The nanobody covers a patch of HisF, a subunit of imidazole glycerol phosphate synthase, made of an extended run of loop and strand, the helix that follows it, and a loop near the C-terminus. Exposed aromatic and aliphatic side chains lie among charged ones. The structures are all computed, and the outcomes are likewise predictions, with no measured affinities behind them.

The target sequence is: MTTKRIIACLDVKDGNVVKGVNFLNLQLKGDPVSLASLYEEEGADEIVFLDITATIEARKALYNVIKDTASVLSIPLTVGGGIRTPDDVSMALRSGADKVSINTAAVESSQIVKKSAEEFGSQAVVVAIDVKKVSGNWIVFTKSGTYNTRLDAIKWAKKVEELGAGEILLTSIDRDGTRLGYDLELTRKIVDSVNIPVIASGGAGKMEHFYEVFSLAKADAALAAGIFHDGIIKIKDLKSYLSQKGIEVRM

The starting nanobody is: DVQLVESGGGLVNPGGSLRLSCAASGRPIRSYLTGWFRQAPGKEREFVVAILPRGGTFDAVSLEGRFTISRDNAKNTVYLQINSLRPEDTAVYYCASARRVGLYTIGKPSGYDYWGQGTLVTVSS

Numbering runs sequentially along each chain and follows no antibody scheme. In the starting model, the binder's CDR2 and nearby framework lie along target residues 23 to 31, with backbone hydrogen bonds from positions 57, 59 and 61. Binder Phe58 rests against target Phe23, Leu26 and Leu28, while CDR3 reaches the helix bearing target Leu38, Glu41 and Glu42. Every swap is in the binder, and each variant is compared with the parent, the best design up to that point.

With Gly56Tyr/Leu103Pro/Tyr104Arg, predicted affinity decreases sharply. In the parent, the backbone of Gly56 in CDR2 hydrogen bonds to target Asp31. In CDR3, Leu103 nestles among target Phe23, Leu38, Tyr39 and Glu42, and Tyr104 lies against target Phe23, Leu24, Glu42 and Lys234. The variant cannot be placed reliably, so its own contacts are unknown. Proline may distort the loop, and arginine would put a positive charge near the target's lysine, but neither can be singled out.

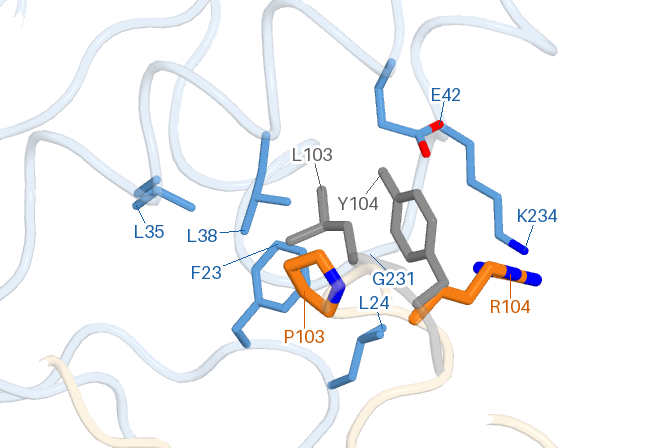
Tyr104Arg and Leu103Pro, overlaid on the parent's pose near target Phe23, Leu38, Glu42 and Lys234, with old side chains gray, new ones orange and target residues blue. Each close-up shows one of several predicted models, with close polar atoms joined by dashes; only those that persist from model to model count as bonds in the text.

Asp59Glu/Val101Ile/Leu103Val is predicted to bind far more weakly, and no dependable complex emerges. The parent's Asp59 in CDR2 pairs its backbone with target Gln27 and forms a salt bridge with target Lys29, while Val101 in CDR3 contacts target Leu38. Each swap keeps the chemical class and changes the reach. Perhaps valine is too short to fill the space Leu103 occupies, or the longer side chains at 59 and 101 fit poorly.

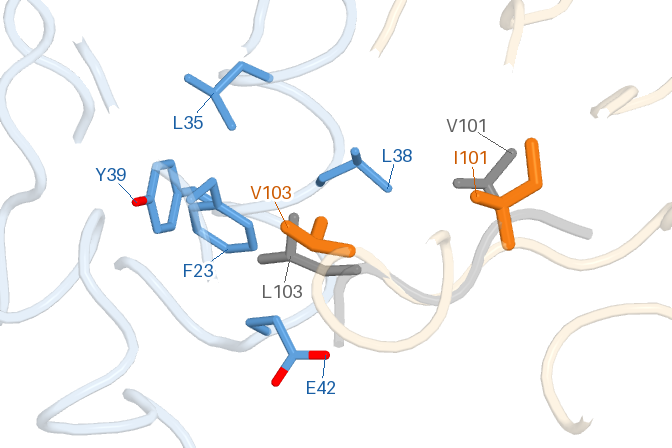
Leu103Val and Val101Ile, superimposed on the parent's pose beside target Phe23, Leu38, Tyr39 and Glu42.

Gly56Asn/Thr57Ser/Tyr104Trp ranks higher and becomes the parent. Asn56 hydrogen bonds to the backbone of target Asp31, and Ser57 keeps the backbone pairing that threonine made with target Lys29. Trp104 gives up tyrosine's contact with target Phe23, but holds on to Leu24, Glu42 and Lys234, reaches Gly231 and adds a hydrogen bond to Glu42. An indole offers both a broad face and an NH donor, which suits a partly greasy site edged by a carboxylate. That is a plausible source of the gain, though the three swaps share the credit.

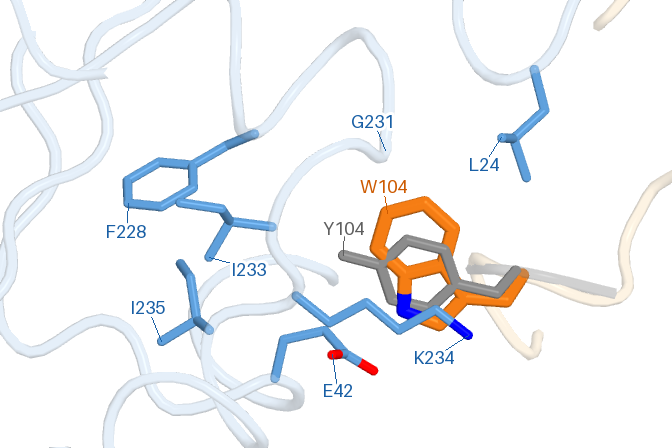
Tyr104Trp among target Leu24, Glu42, Gly231 and Lys234.

The predicted effect of Ser57Ala/Gly107Lys is strongly negative. Ala57 retains the backbone bond to target Lys29. In CDR3, Gly107 only grazes target Leu26, whereas lysine leans on it and hydrogen bonds to the backbone of target Leu24. Binder Leu103 also picks up Leu24, but binder Val61 loses target Gln27 and binder Ile106 loses target Leu26. A long side chain at 107 may be displacing its neighbors, although the missing serine hydroxyl could also matter. New contacts at a swapped position evidently need not improve the whole interface.

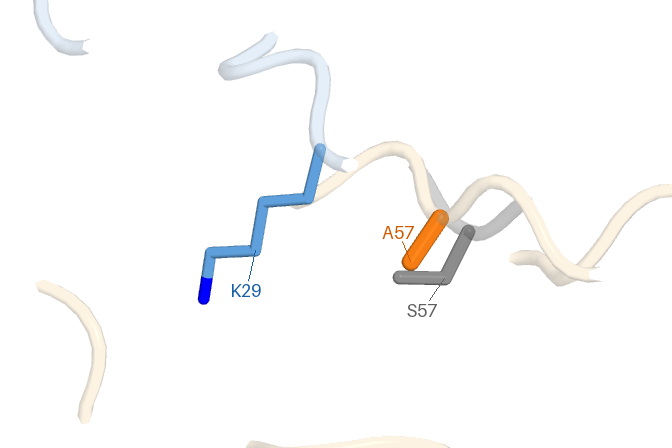
Ser57Ala next to target Lys29.

Predicted affinity increases with Asn56Asp/Val101Ala, and both swaps are carried into the new parent. Position 56 trades its hydrogen bond to the backbone of target Asp31 for one to target Ser34, at the price of bringing two negative charges close together. Where Val101 sat against target Leu38, alanine just brushes Leu38 and Glu41. The contacts do not readily explain the improvement. The serine may be a better partner, or a smaller residue at 101 may let CDR3 settle more comfortably against the helix.

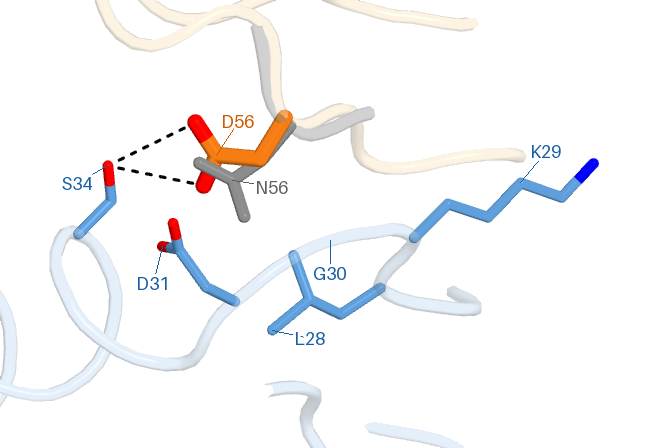
Asn56Asp beside target Asp31 and Ser34.

Arg100Lys/Leu103Ile ranks lower than this parent. Arg100 in CDR3 forms a salt bridge with target Glu41, and lysine still touches that glutamate but no longer makes the ion pair. Ile103 meets the same target residues as leucine, and binder Asp56 gains a contact with target Leu28. The lost salt bridge is the most visible cost, plausibly because arginine's longer, forked end engages a carboxylate more easily. The different branching of isoleucine may contribute too.

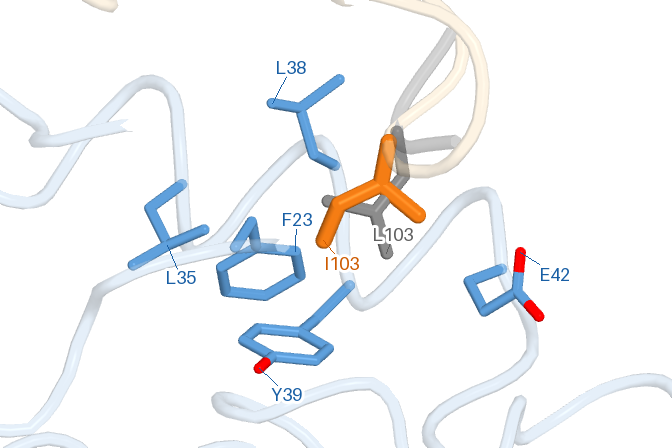
Leu103Ile with target Phe23, Leu38, Tyr39 and Glu42.

Asp59Phe/Leu103Tyr is heavily disfavored by the calculation. Phe59 keeps the backbone bond to target Gln27 and still lies against target Lys29, but cannot form a salt bridge with it. Tyr103 retains leucine's partners and extends to target Leu24, while binder Val61 slips away from target Gln27. The extra aromatic surface apparently does not pay for the lost charge pairing, and the tyrosine may itself be too bulky for its site.

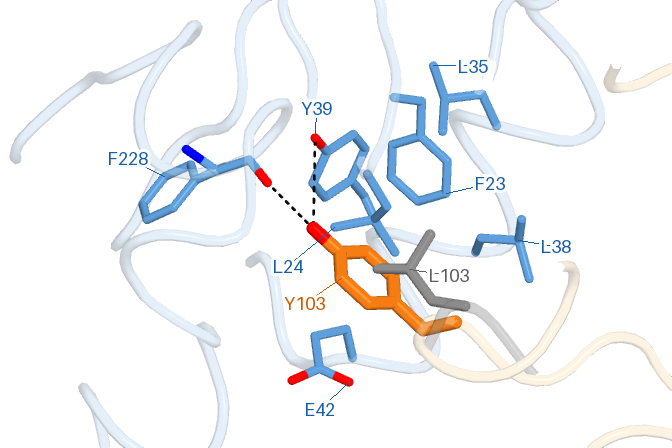
Leu103Tyr surrounded by target Phe23, Leu24, Leu38, Tyr39 and Glu42.

For Arg54Ile/Ser57Thr/Asp59Thr, predicted affinity decreases steeply, and the binder finds no convincing position. In the current parent, Arg54 in CDR2 makes salt bridges with target Asp31 and Asp68 and rests against target Val33. Isoleucine could offer nonpolar contact but cannot pair with either acid, and Thr59 removes the charge facing target Lys29. Stripping CDR2 of its ion pairs seems a likelier cause than restoring the threonine that the starting design has at 57.

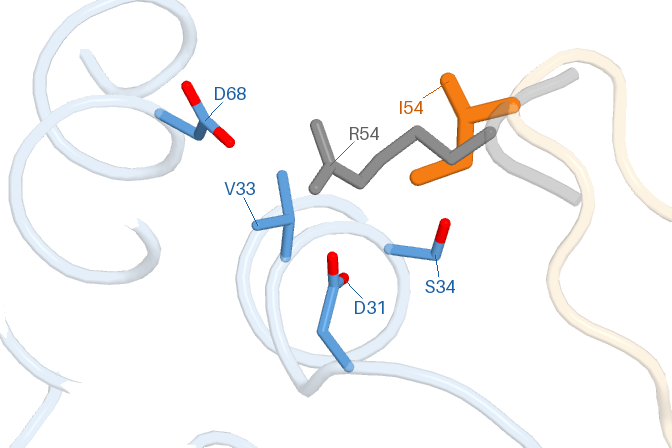
Arg54Ile near target Asp31, Val33 and Asp68.

Leu52His/Trp104Gln ranks far lower, again without a trustworthy model of the complex. Leu52 in CDR2 makes only glancing contact with target Ser34, though it could help shape its own loop. Glutamine at 104 can in principle donate a hydrogen bond to target Glu42, but it lacks the flat surface that tryptophan spreads from target Leu24 to Lys234. Losing that coverage is a reasonable explanation, with the histidine's role unresolved.

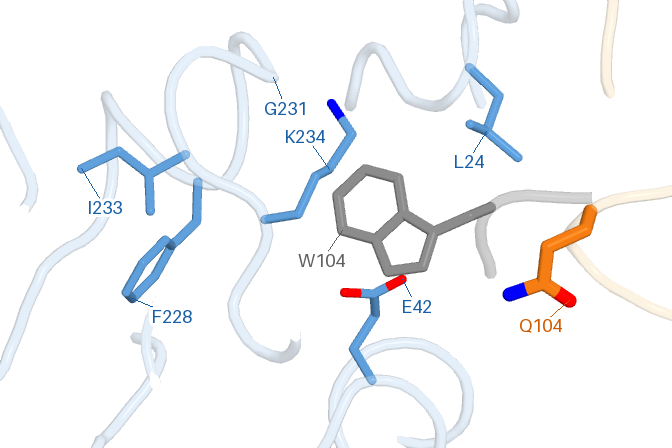
Trp104Gln facing target Leu24, Glu42, Gly231 and Lys234.

Arg54Glu/Ser57Gly is predicted to bind much more weakly. Its placement is too uncertain to read contacts from, but the parent's geometry suggests trouble: glutamate would put a negative charge where arginine bridges target Asp31 and Asp68, with the binder's own Asp56 already nearby. Glycine can still make the backbone bond to target Lys29, although its flexibility may loosen that segment.

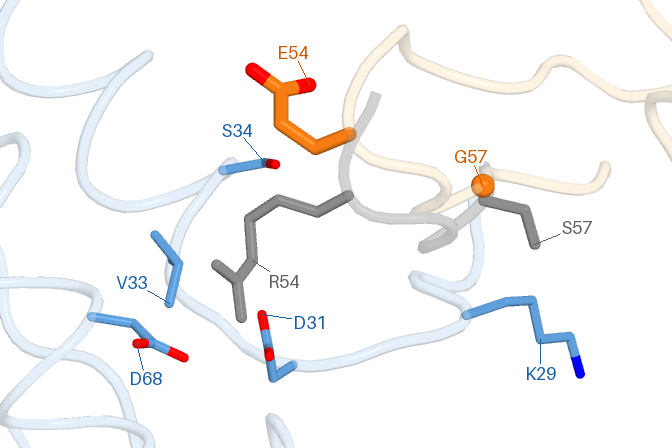
Arg54Glu and Ser57Gly with target Lys29, Asp31, Val33 and Asp68.

The calculation strongly disfavors Arg54Lys/Trp104Asp, which yields no credible binding arrangement. Lysine preserves the charge at 54 but may not span the target's two aspartates as arginine does. Aspartate at 104 removes the ring and would confront target Glu42 with a like charge in place of a hydrogen bond donor. That swap could be damaging enough alone, so the variant says little about whether lysine is tolerated.

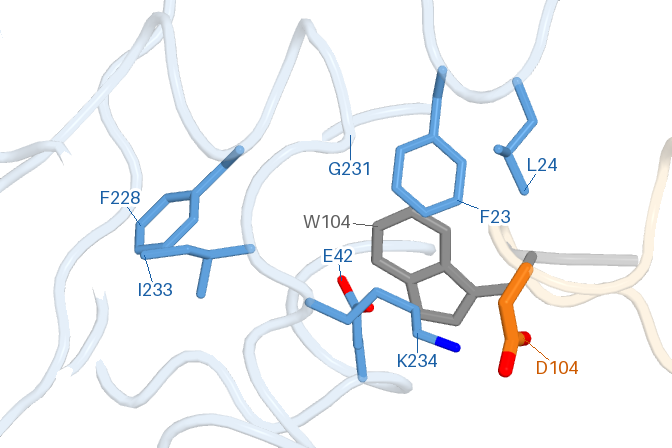
Trp104Asp close to target Leu24, Glu42 and Lys234.

Arg54Gly/Leu103Ile/Gly107Leu has a large negative predicted effect, and its position on the target is unresolved. Glycine at 54 removes the side chain responsible for the salt bridges, while leucine at 107 adds bulk beside target Leu26. Ile103 appeared earlier in a variant that kept its place and suffered less, which points toward the other two swaps without separating them.

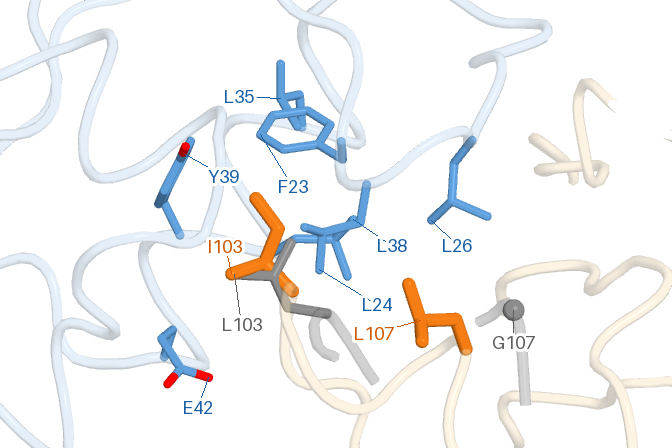
Leu103Ile and Gly107Leu near target Phe23, Leu24, Leu26 and Leu38.

Asp56Thr/Phe58Asn/Leu103Val falls far below the parent in the ranking, with no reliable complex to inspect. The parent's Phe58 and Leu103 both contact target Phe23, joining CDR2 and CDR3 around a shared hydrophobic patch. A small polar asparagine and a shortened valine would probably leave that patch poorly covered. Threonine may also disturb the bond that Asp56 makes to target Ser34.

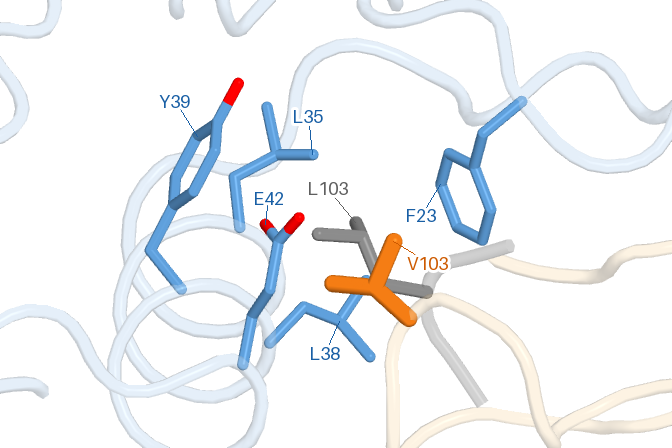
Leu103Val opposite target Phe23, Leu38 and Tyr39.

Predicted affinity also decreases greatly with Leu52Arg/Ser57Gly/Arg100Lys, and the model cannot settle on a pose. Arginine brings length and charge to a position that scarcely reaches target Ser34, and glycine may relax the backbone running along target Lys29. Lys100 failed to keep the salt bridge to target Glu41 when tried before, so several costs may be adding up.

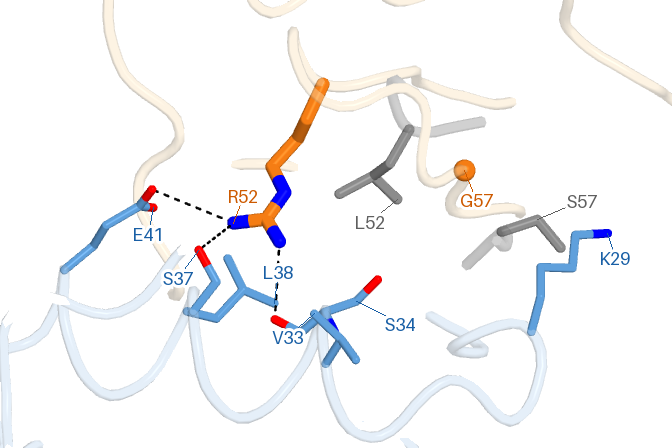
Leu52Arg and Ser57Gly by target Lys29, Ser34 and Leu38.

Asp56Gly/Ser57Thr, which restores two starting residues, is predicted to bind more weakly. Thr57 keeps the backbone pairing with target Lys29. Gly56 recovers its backbone bond to target Asp31 and relieves the like-charge encounter, but gives up the hydrogen bond to target Ser34. That bond may be worth more than the repulsion costs, or serine may simply suit position 57 better.

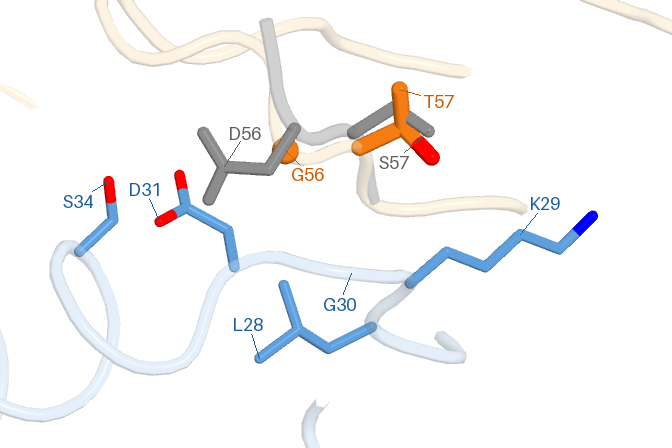
Asp56Gly and Ser57Thr alongside target Lys29, Asp31 and Ser34.

Asp56Gly/Trp104Tyr ranks much lower than the parent. Gly56 again exchanges target Ser34 for Asp31. Tyr104 still lies against target Leu24, Glu42 and Lys234, but neither reaches Gly231 nor hydrogen bonds to Glu42. Both this variant and the preceding one carry Gly56, so the larger drop here suggests that tryptophan at 104 matters more than serine at 57.

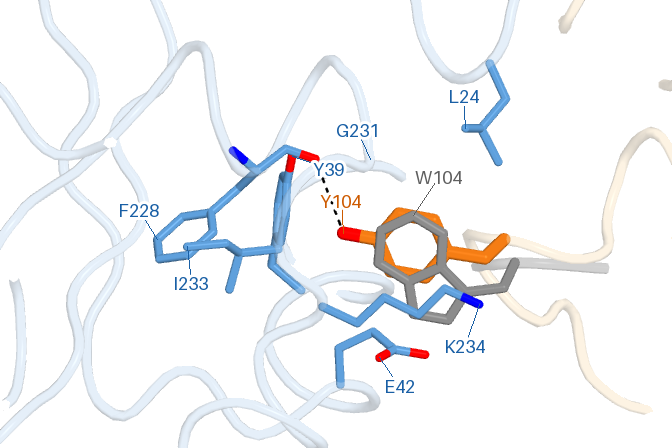
Trp104Tyr with target Leu24, Glu42, Gly231 and Lys234.

The best design overall carries Gly56Asp/Thr57Ser/Val101Ala/Tyr104Trp. It is predicted to bind far more tightly than the start, with moderate confidence in the modelled interface.

Its sequence is: DVQLVESGGGLVNPGGSLRLSCAASGRPIRSYLTGWFRQAPGKEREFVVAILPRGDSFDAVSLEGRFTISRDNAKNTVYLQINSLRPEDTAVYYCASARRAGLWTIGKPSGYDYWGQGTLVTVSS

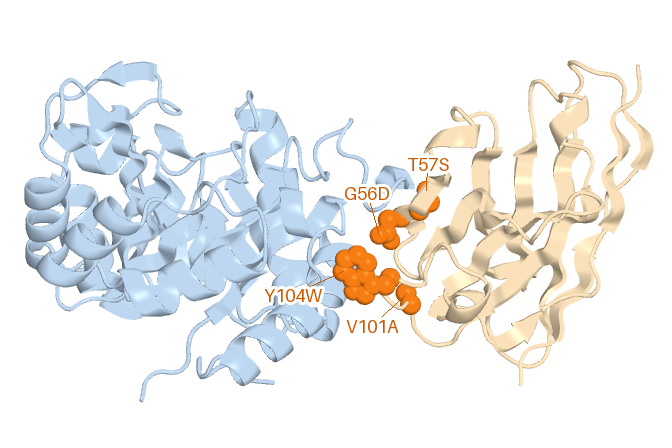
The whole final complex, with the target pale blue, the binder pale orange and the side chains that differ from the start as orange spheres.

The predictions favor a binder that pairs its backbone with target Asn25, Gln27 and Lys29 and covers the neighboring hydrophobic surface, with Phe47 over target Leu26, Phe58 over target Phe23, Leu26 and Leu28, and Leu103 between target Phe23 and the helix. Position 104 appears to want a large aromatic that can donate a hydrogen bond to target Glu42, which tryptophan supplies. Around this core, the favored charges are arginine at 54 for target Asp31 and Asp68, aspartate at 59 for target Lys29, and arginine at 100 for target Glu41. The best combination also has aspartate at 56 reaching target Ser34, with small residues at 57, 101 and 107.

The calculation disfavors variants that break those ion pairs, reshape Leu103, put small polar or charged residues in place of the aromatics at 58 and 104, add bulk at 107, or bring histidine or arginine to 52. Because every swap was tried in combination, these preferences are inferences from the overall pattern, firmest where several variants agree, as at 54, 103 and 104.